How does a binder hold a surface that mixes exposed hydrocarbon, charged side chains and glycine-rich loops? Nonpolar patches need covering, while any polar group that loses its water needs a new partner. This is the problem posed by the UPF0235 protein HOI02_11615 from a Rhodospirillaceae bacterium, and our binder is a nanobody.

Target sequence: MGGNAPFSSHKSGVRLSVRLTPKARQAGVYGLALGADGAAYVKAGVSAPAEDGKANRALIKLLARALNLPASSMTIATGAAARHKSIQIVGDVAEIKKRLELFCGELEHE

Starting nanobody: EVQLVESGGGVVQPGGSLRLSCVASRITVSTNFMAWYRQTPGNQRDWLATIFGRGNKFYADSVKGRFTVSRDNAKNTVYLQMNSLRPEDTALYYCRDQNDGYWGQGTLVTVSS

This is the structural model for those sequences.
């Protein structure tokens, strides 16, 4: 049922859908995209290569900074070895959703 | 409880236009990913369009250029303007809140000569 907005409530937090590009020329959050089925995800890039979890750790640092949330509240829930990932963000669901709504609204372009 | 109420469906000739409306309650359309889907008998619901954020709009290839999603935040309402309608656009059309997965009841569009 889920998989439509880039984030949704899950357990004691929020799940965020991300497509990660390792070895990117410019690290950052690039925007939102929707797949053919309408499922949305955040596009991001990191300079780090994919091997040994380096890109995943860089992604978490990038997201923590962008969302102004502790990196320690974030883990890769699914897709550790894939470009499409879900990130579990532990904490107050309402506060995390509010922060993600504002964040995604600022990224809203193409 | 969250409610999404679609309206504006009807019978229209090929080449015609219709505007669908979706009035939302207990969610805020301006902060949510609001979408339109359609369904023909025996098939899954197909995504058509999403509006979110500052009015960013995404469309499925099958409707791009013919359909426009929009909203009126003051009325908490989402619209789907459907132009150049074809018989294959005949379907039950649904509004959906993509944040929490709520569906409307649907409004029927029939495109027939």
């Amino acid at each position: 049922m889920g998989g439509n907005a880039p984030f949704s409530s899950h357990k004691s937090g929020v799940r965020l859908s991300v497509r990660l590009t390792p070895k990117a020329r410019q690290a950052g959050v690039y925007g939102l995209a929707l797949g053919a089925d309408g499922a949305a995800y955040v596009k991001a890039g990191v300079s780090a290569p994919a091997e040994d979890g380096k890109a995943n750790r860089a992604l978490i640092k990038l997201l923590a900074r962008a969302l102004n949330l502790p990196a320690s509240s974030m883990t890769i829930a699914t897709g550790a070895a894939a470009r499409h990932k879900s990130i579990q963000i532990v904490g107050d669901v309402a506060e995390i959703k509010k922060r993600l709504e504002l964040f995604c609204g600022e990224l809203e372009h193409e | 409880e969250v409610q999404l109420v679609e309206s504006g469906g009807g019978v229209v000739q090929p080449g015609g236009s219709l505007r669908l409306s979706c009035v939302a309650s207990r969610i805020t359309v301006s902060t949510n990913f609001m979408a339109w889907y359609r369904q023909t008998p025996g098939n899954q619901r197909d995504w058509l369009a999403t509006i979110f954020g500052r009015g960013n709009k995404f469309y499925a290839d099958s409707v791009k250029g013919r359909f426009t999603v929009s909203r009126d935040n003051a009325k908490n309402t989402v619209y789907l303007q459907m132009n150049s309608l074809r018989p294959e656009d005949t379907a039950l059309y649904y509004c959906r809140d993509q944040n929490d997965g709520y569906w409307g009841q649907g409004t029927l569009v029939t495109v027939s000569s």

Numbering runs sequentially along each chain rather than following an antibody scheme. All structures here are computed models, and all outcomes are predictions drawn from them, not measurements. Each trial alters the current lead, the best binder so far.

Trial 1 is F52R+R96F+Q98I. In CDR2, Phe52 rests on target Leu32 and Glu108. In CDR3, Arg96 hydrogen-bonds to target Asn4, while Gln98 engages target Asn4, Ala5 and Gly38. Assuming the binder acquires these replacements, the complex is predicted to be far less stable. No reliable pose emerges, so we cannot apportion blame.

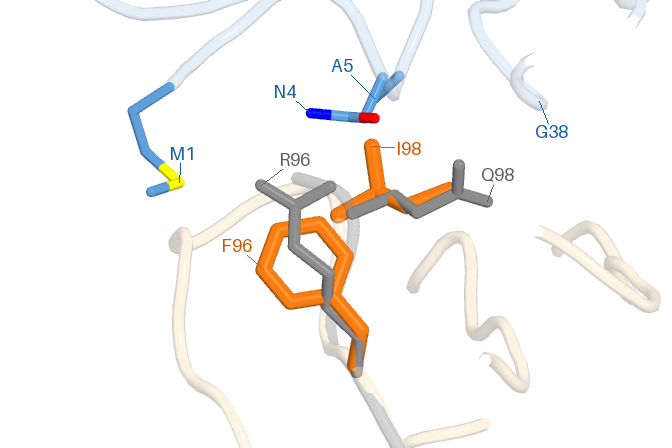
Q98I and R96F, laid onto the earlier pose near target Asn4, Ala5 and Gly38, with old side chains gray, new ones orange and target residues blue. Each close-up shows one of several predicted models, with close polar atoms joined by dashes; the text goes by what most predictions agree on, which may be fewer bonds.

Trial 2 is F33M+G53I. Phe33 in CDR1 covers target Ala5, Pro6 and Leu32, and Gly53 grazes target Gly105. If you make these replacements, predicted binding drops sharply. The model cannot place the binder with confidence. Losing a ring or crowding a glycine position could each be responsible.

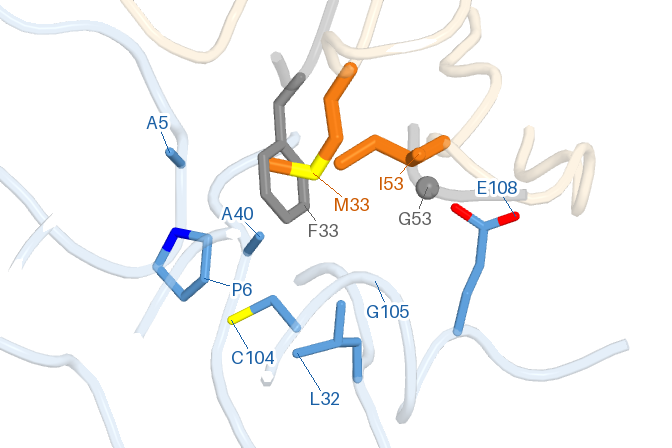
F33M and G53I near target Ala5, Pro6, Leu32 and Gly105.

Trial 3 is N56L+K57L, in CDR2. Asn56 lies against target Glu108 and hydrogen-bonds to its backbone, while Lys57 has no lasting contact. The predicted affinity exceeds that of the current lead, and we keep both. Leu56 meets target Leu32 and Glu108, Leu57 stays free, and Phe52 gains target Cys104 and Gly105. Added nonpolar burial may help, though neither replacement is isolated.

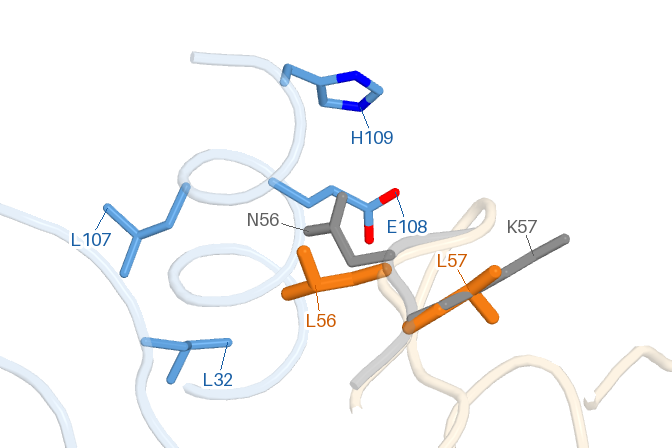
N56L and K57L near target Leu32, Glu108 and His109.

Trial 4 is N99S+D100G, in CDR3. Asn99 brushes target Ala5, Phe7, Ser8 and Glu101, and Asp100 forms a salt bridge with target Lys97. This form is predicted to grip the target much less tightly. It has no dependable pose; the missing charge or a looser loop might explain why.

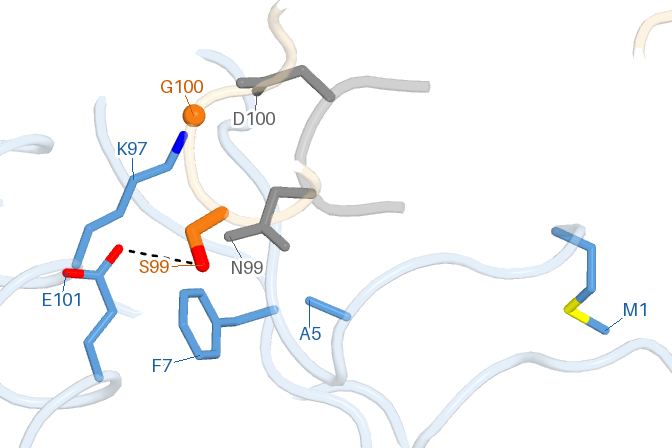
N99S and D100G near target Ala5, Phe7, Lys97 and Glu101.

Trial 5 is S30Y, at a CDR1 serine with no persistent target contact. Against the target, this form is predicted to perform worse than the current lead. The tyrosine only skims target Glu108, which does not explain the decline.

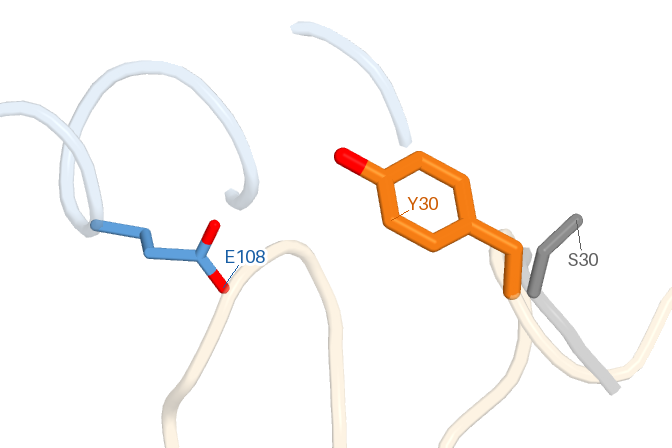
S30Y near target Glu108.

Trial 6 is F33Y+T50A. Phe33 sits on target Ala5, Pro6 and Leu32, and Thr50 in CDR2 on target Leu34. With these replacements, the complex is expected to be far less stable. No trustworthy pose results. Plausibly, an added hydroxyl and a shortened side chain together fit this nonpolar patch poorly.

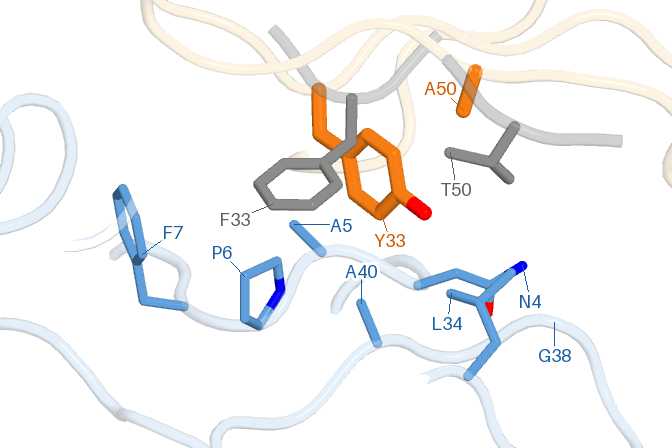
F33Y and T50A near target Ala5, Pro6 and Leu34.

Trial 7 is F33M+R96K. Phe33 covers the same patch, and Arg96 now only grazes target Gly2, Gly3 and Asn4. Make these replacements and modelled binding goes down. Met33 keeps target Ala5 and Pro6 but trades Leu32 for Ala40, while Lys96 remains peripheral. Binder Arg54 gains a salt bridge to target Glu106, apparently too little to compensate, perhaps for the lost ring.

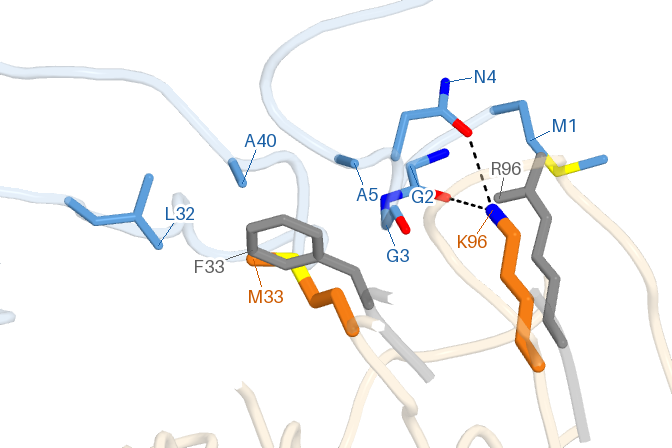
F33M and R96K near target Gly2, Asn4, Ala5, Leu32 and Ala40.

Trial 8 is R96M alone, at that same lightly touching arginine. The computed affinity exceeds that of the current lead, so Met96 stays. It too hardly touches the target, but its neighbours change. Framework Tyr37 hydrogen-bonds to the backbone of target Asp37, and Gln98 bonds to target Asn4 and packs against Ala5. Phe52 leaves target Leu32, and Asp100 loses its salt bridge. A flexible, uncharged side chain may let the target's N-terminal loop settle better.

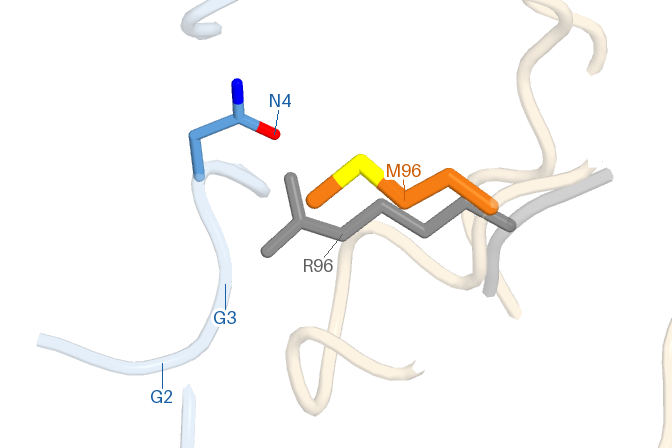
R96M beside target Gly2, Gly3 and Asn4.

Trial 9 is L57K, restoring the starting residue. Leu57 now makes a backbone hydrogen bond to target His109. The lysine form is predicted to grip far less tightly, and its pose is uncertain. Lysine offers the same backbone, so the contacts do not explain this; leucine may support the shape of CDR2.

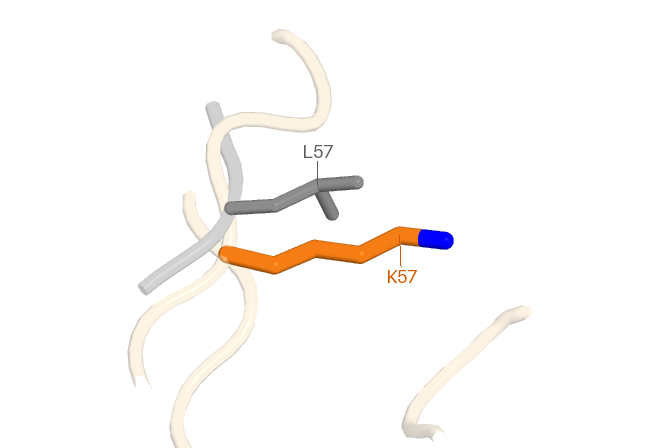
L57K, with no target residue close enough to be drawn.

Trial 10 is S30Y+T31G+L56K. Ser30 is free, Thr31 in CDR1 brushes target Glu101, and Leu56 now leans on target His109. This form is expected to perform worse than the current lead. Lys56 hydrogen-bonds to the backbone of target Gly105 and Leu107, while Tyr30 stays free and Gly31 scarcely touches. Tyr37 and Gln98 each lose a bond to target Asn4, and Leu57 loses its bond to His109. Glycine may loosen CDR1, but that is untested on its own.

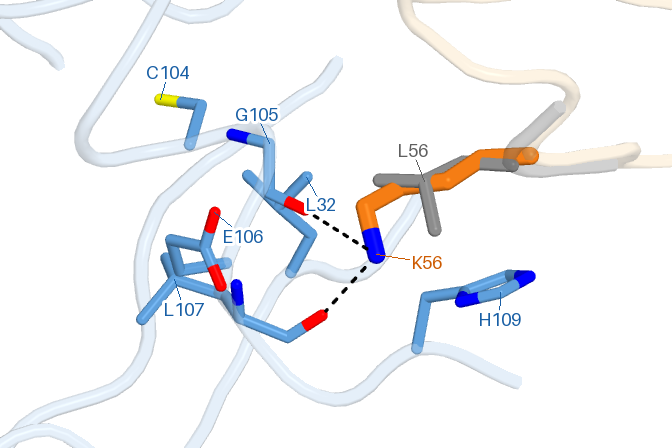
L56K near target Gly105, Leu107 and His109.

Trial 11 is S30Y+G55S+L56K. Ser30 and CDR2 Gly55 have no steady partners, and Leu56 rests on target His109. Assuming the binder acquires this set, the complex is predicted to be more stable, and all three carry forward. Lys56 again bonds to the backbone of target Gly105 and Leu107, plausibly because its amine suits exposed carbonyls just past a helix. Ser55 grazes target His109, Tyr30 stays free, and Leu57 again loses its bond. The contrast with trial 10 points to keeping Thr31, adding Ser55, or both.

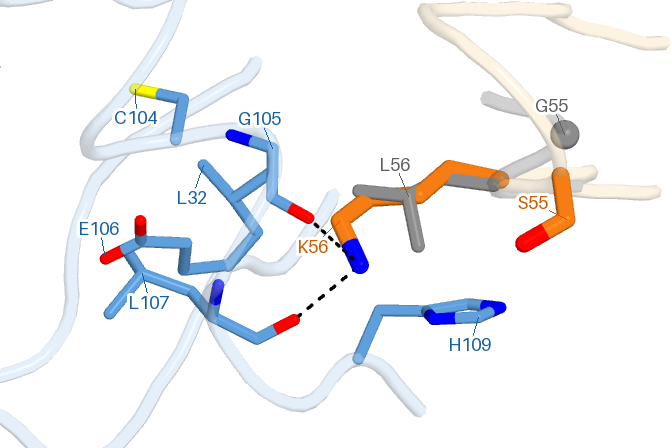
L56K and G55S near target Gly105, Leu107 and His109.

Trial 12 is K56N+N99T. Lys56 holds those backbone bonds and lies on target Gly105 and His109, while Asn99 packs against target Ala5. If you make this pair, predicted binding falls steeply. Both new residues touch only lightly, and Tyr37 loses its bonds to target Asn4 and Asp37, although Asp100 regains target Lys97. Asparagine is probably too short to do the lysine's job, but Thr99 may share the blame.

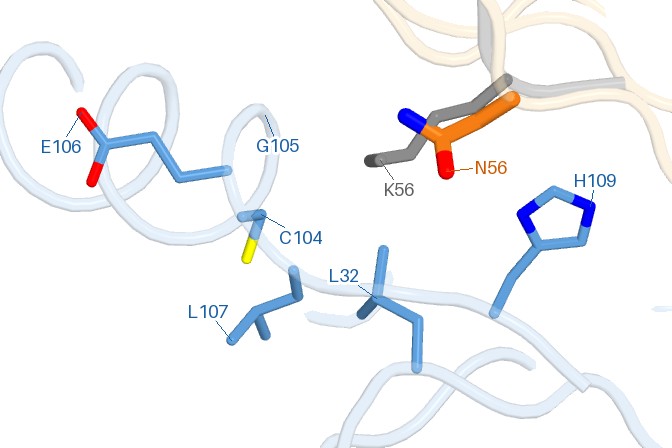
K56N near target Cys104, Gly105, Leu107 and His109.

Trial 13 is T31I+N99I. Thr31 packs against target Glu101, and Asn99 against target Ala5. The predicted affinity trails that of the current lead. The isoleucines keep those contacts, Ile99 adds target Phe7, and the Asp100 salt bridge returns. Extra contact is not always a gain: these positions may prefer side chains able to hydrogen-bond.

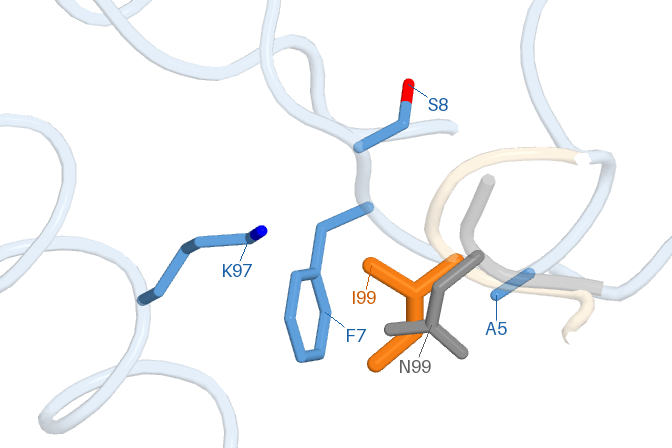
N99I near target Ala5, Phe7, Ser8 and Lys97.

Trial 14 is S55T+F58R+N99G. Ser55 brushes target His109, CDR2 Phe58 covers target Leu32, Leu34 and His109, and Asn99 meets target Ala5. This form is modelled to grip much less tightly, with no convincing pose. Placing a charge against leucines is a likely cost, though the other replacements could contribute.

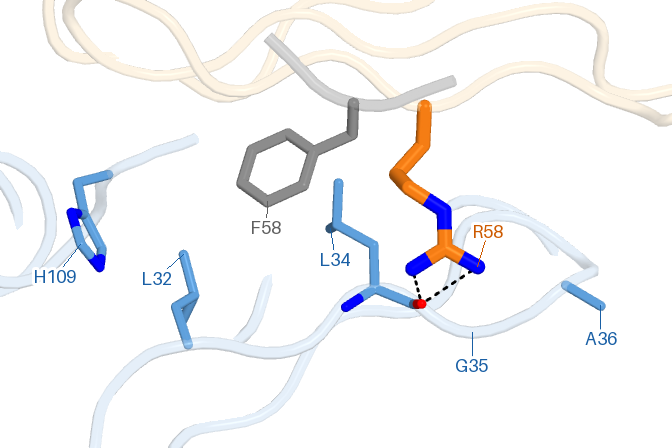
F58R near target Leu32, Leu34 and His109.

Trial 15 is F52Y+Q98E. Phe52 now rests on target Glu101 and Cys104, and Gln98 hydrogen-bonds to target Asn4, Ala5 and Gly38. This form is predicted to perform far worse than the current lead. Tyr52 bonds to the backbone of target Glu101. Glu98 shifts its backbone pairing to target Gly3 and loses Gly38, while Tyr37 loses target Asp37. Glutamate lacks glutamine's side-chain hydrogen donor, which may unsettle this network, but Tyr52 cannot be cleared.

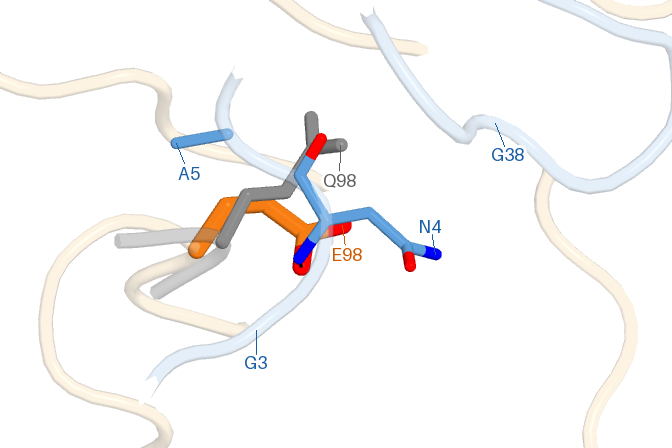
Q98E near target Gly3, Asn4, Ala5 and Gly38.

Trial 16 is T31S+S55D. Thr31 lies against target Glu101, and Ser55 just reaches target His109. With these replacements, the complex is expected to be more stable, and both are kept. Ser31 hydrogen-bonds to target Glu101, Asp55 skims target Gly105 and His109, and Asn99 gains a bond to the backbone of target Phe7. Shedding a methyl may let the hydroxyl face the glutamate, though the credit belongs to the pair.

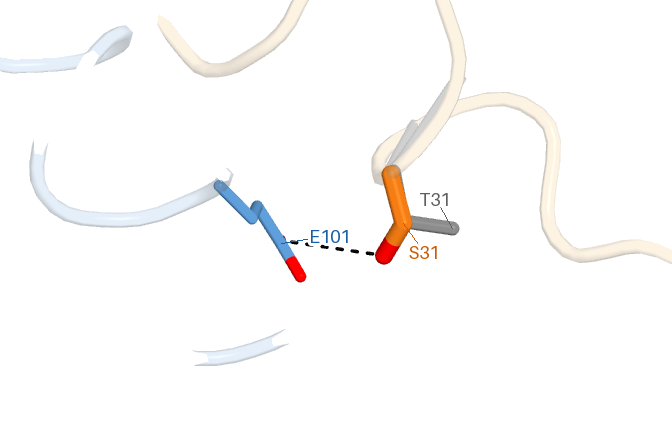
T31S beside target Glu101.

This design is the best overall. It carries S30Y+T31S+G55D+N56K+K57L+R96M, has a confidently modelled interface, and is predicted to bind far better than the start.

Final nanobody: EVQLVESGGGVVQPGGSLRLSCVASRITVYSNFMAWYRQTPGNQRDWLATIFGRDKLFYADSVKGRFTVSRDNAKNTVYLQMNSLRPEDTALYYCMDQNDGYWGQGTLVTVSS

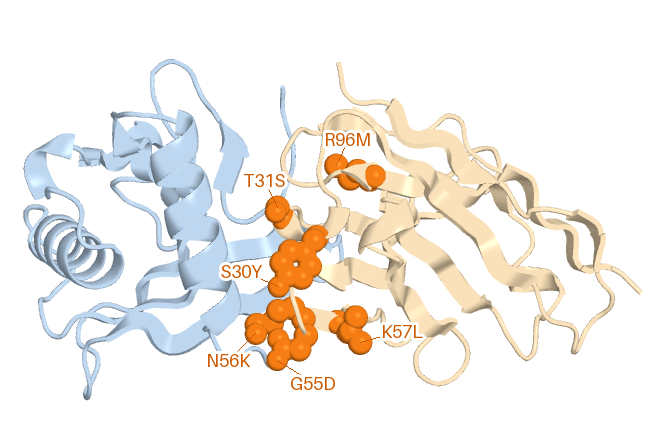
The final complex, with the target pale blue, the binder pale orange and side chains that differ from the start as orange spheres.

What does this target want? The predictions favor a largely nonpolar cover: binder Phe33 on target Ala5, Pro6 and Leu32, binder Trp47, Thr50 and Phe58 around target Leu34, and binder Phe52 on target Glu101 and Cys104. Around it they favor well-placed hydrogen bonding. Binder Tyr37, Gln98 and Asn99 hold the target's N-terminal loop, a small hydroxyl at 31 meets target Glu101, and a long donor at 56 reaches the backbone of target Gly105 and Leu107.

The clearest single-replacement preferences, methionine over arginine at binder position 96 and leucine over lysine at 57, involve side chains that hardly touch the target. Avoid positive charge at those two positions. With less certainty, since the replacements came in groups, avoid altering the binder's interface phenylalanines or its amides at 98 and 99, or trading predicted hydrogen bonds for hydrocarbon at 31 and 99.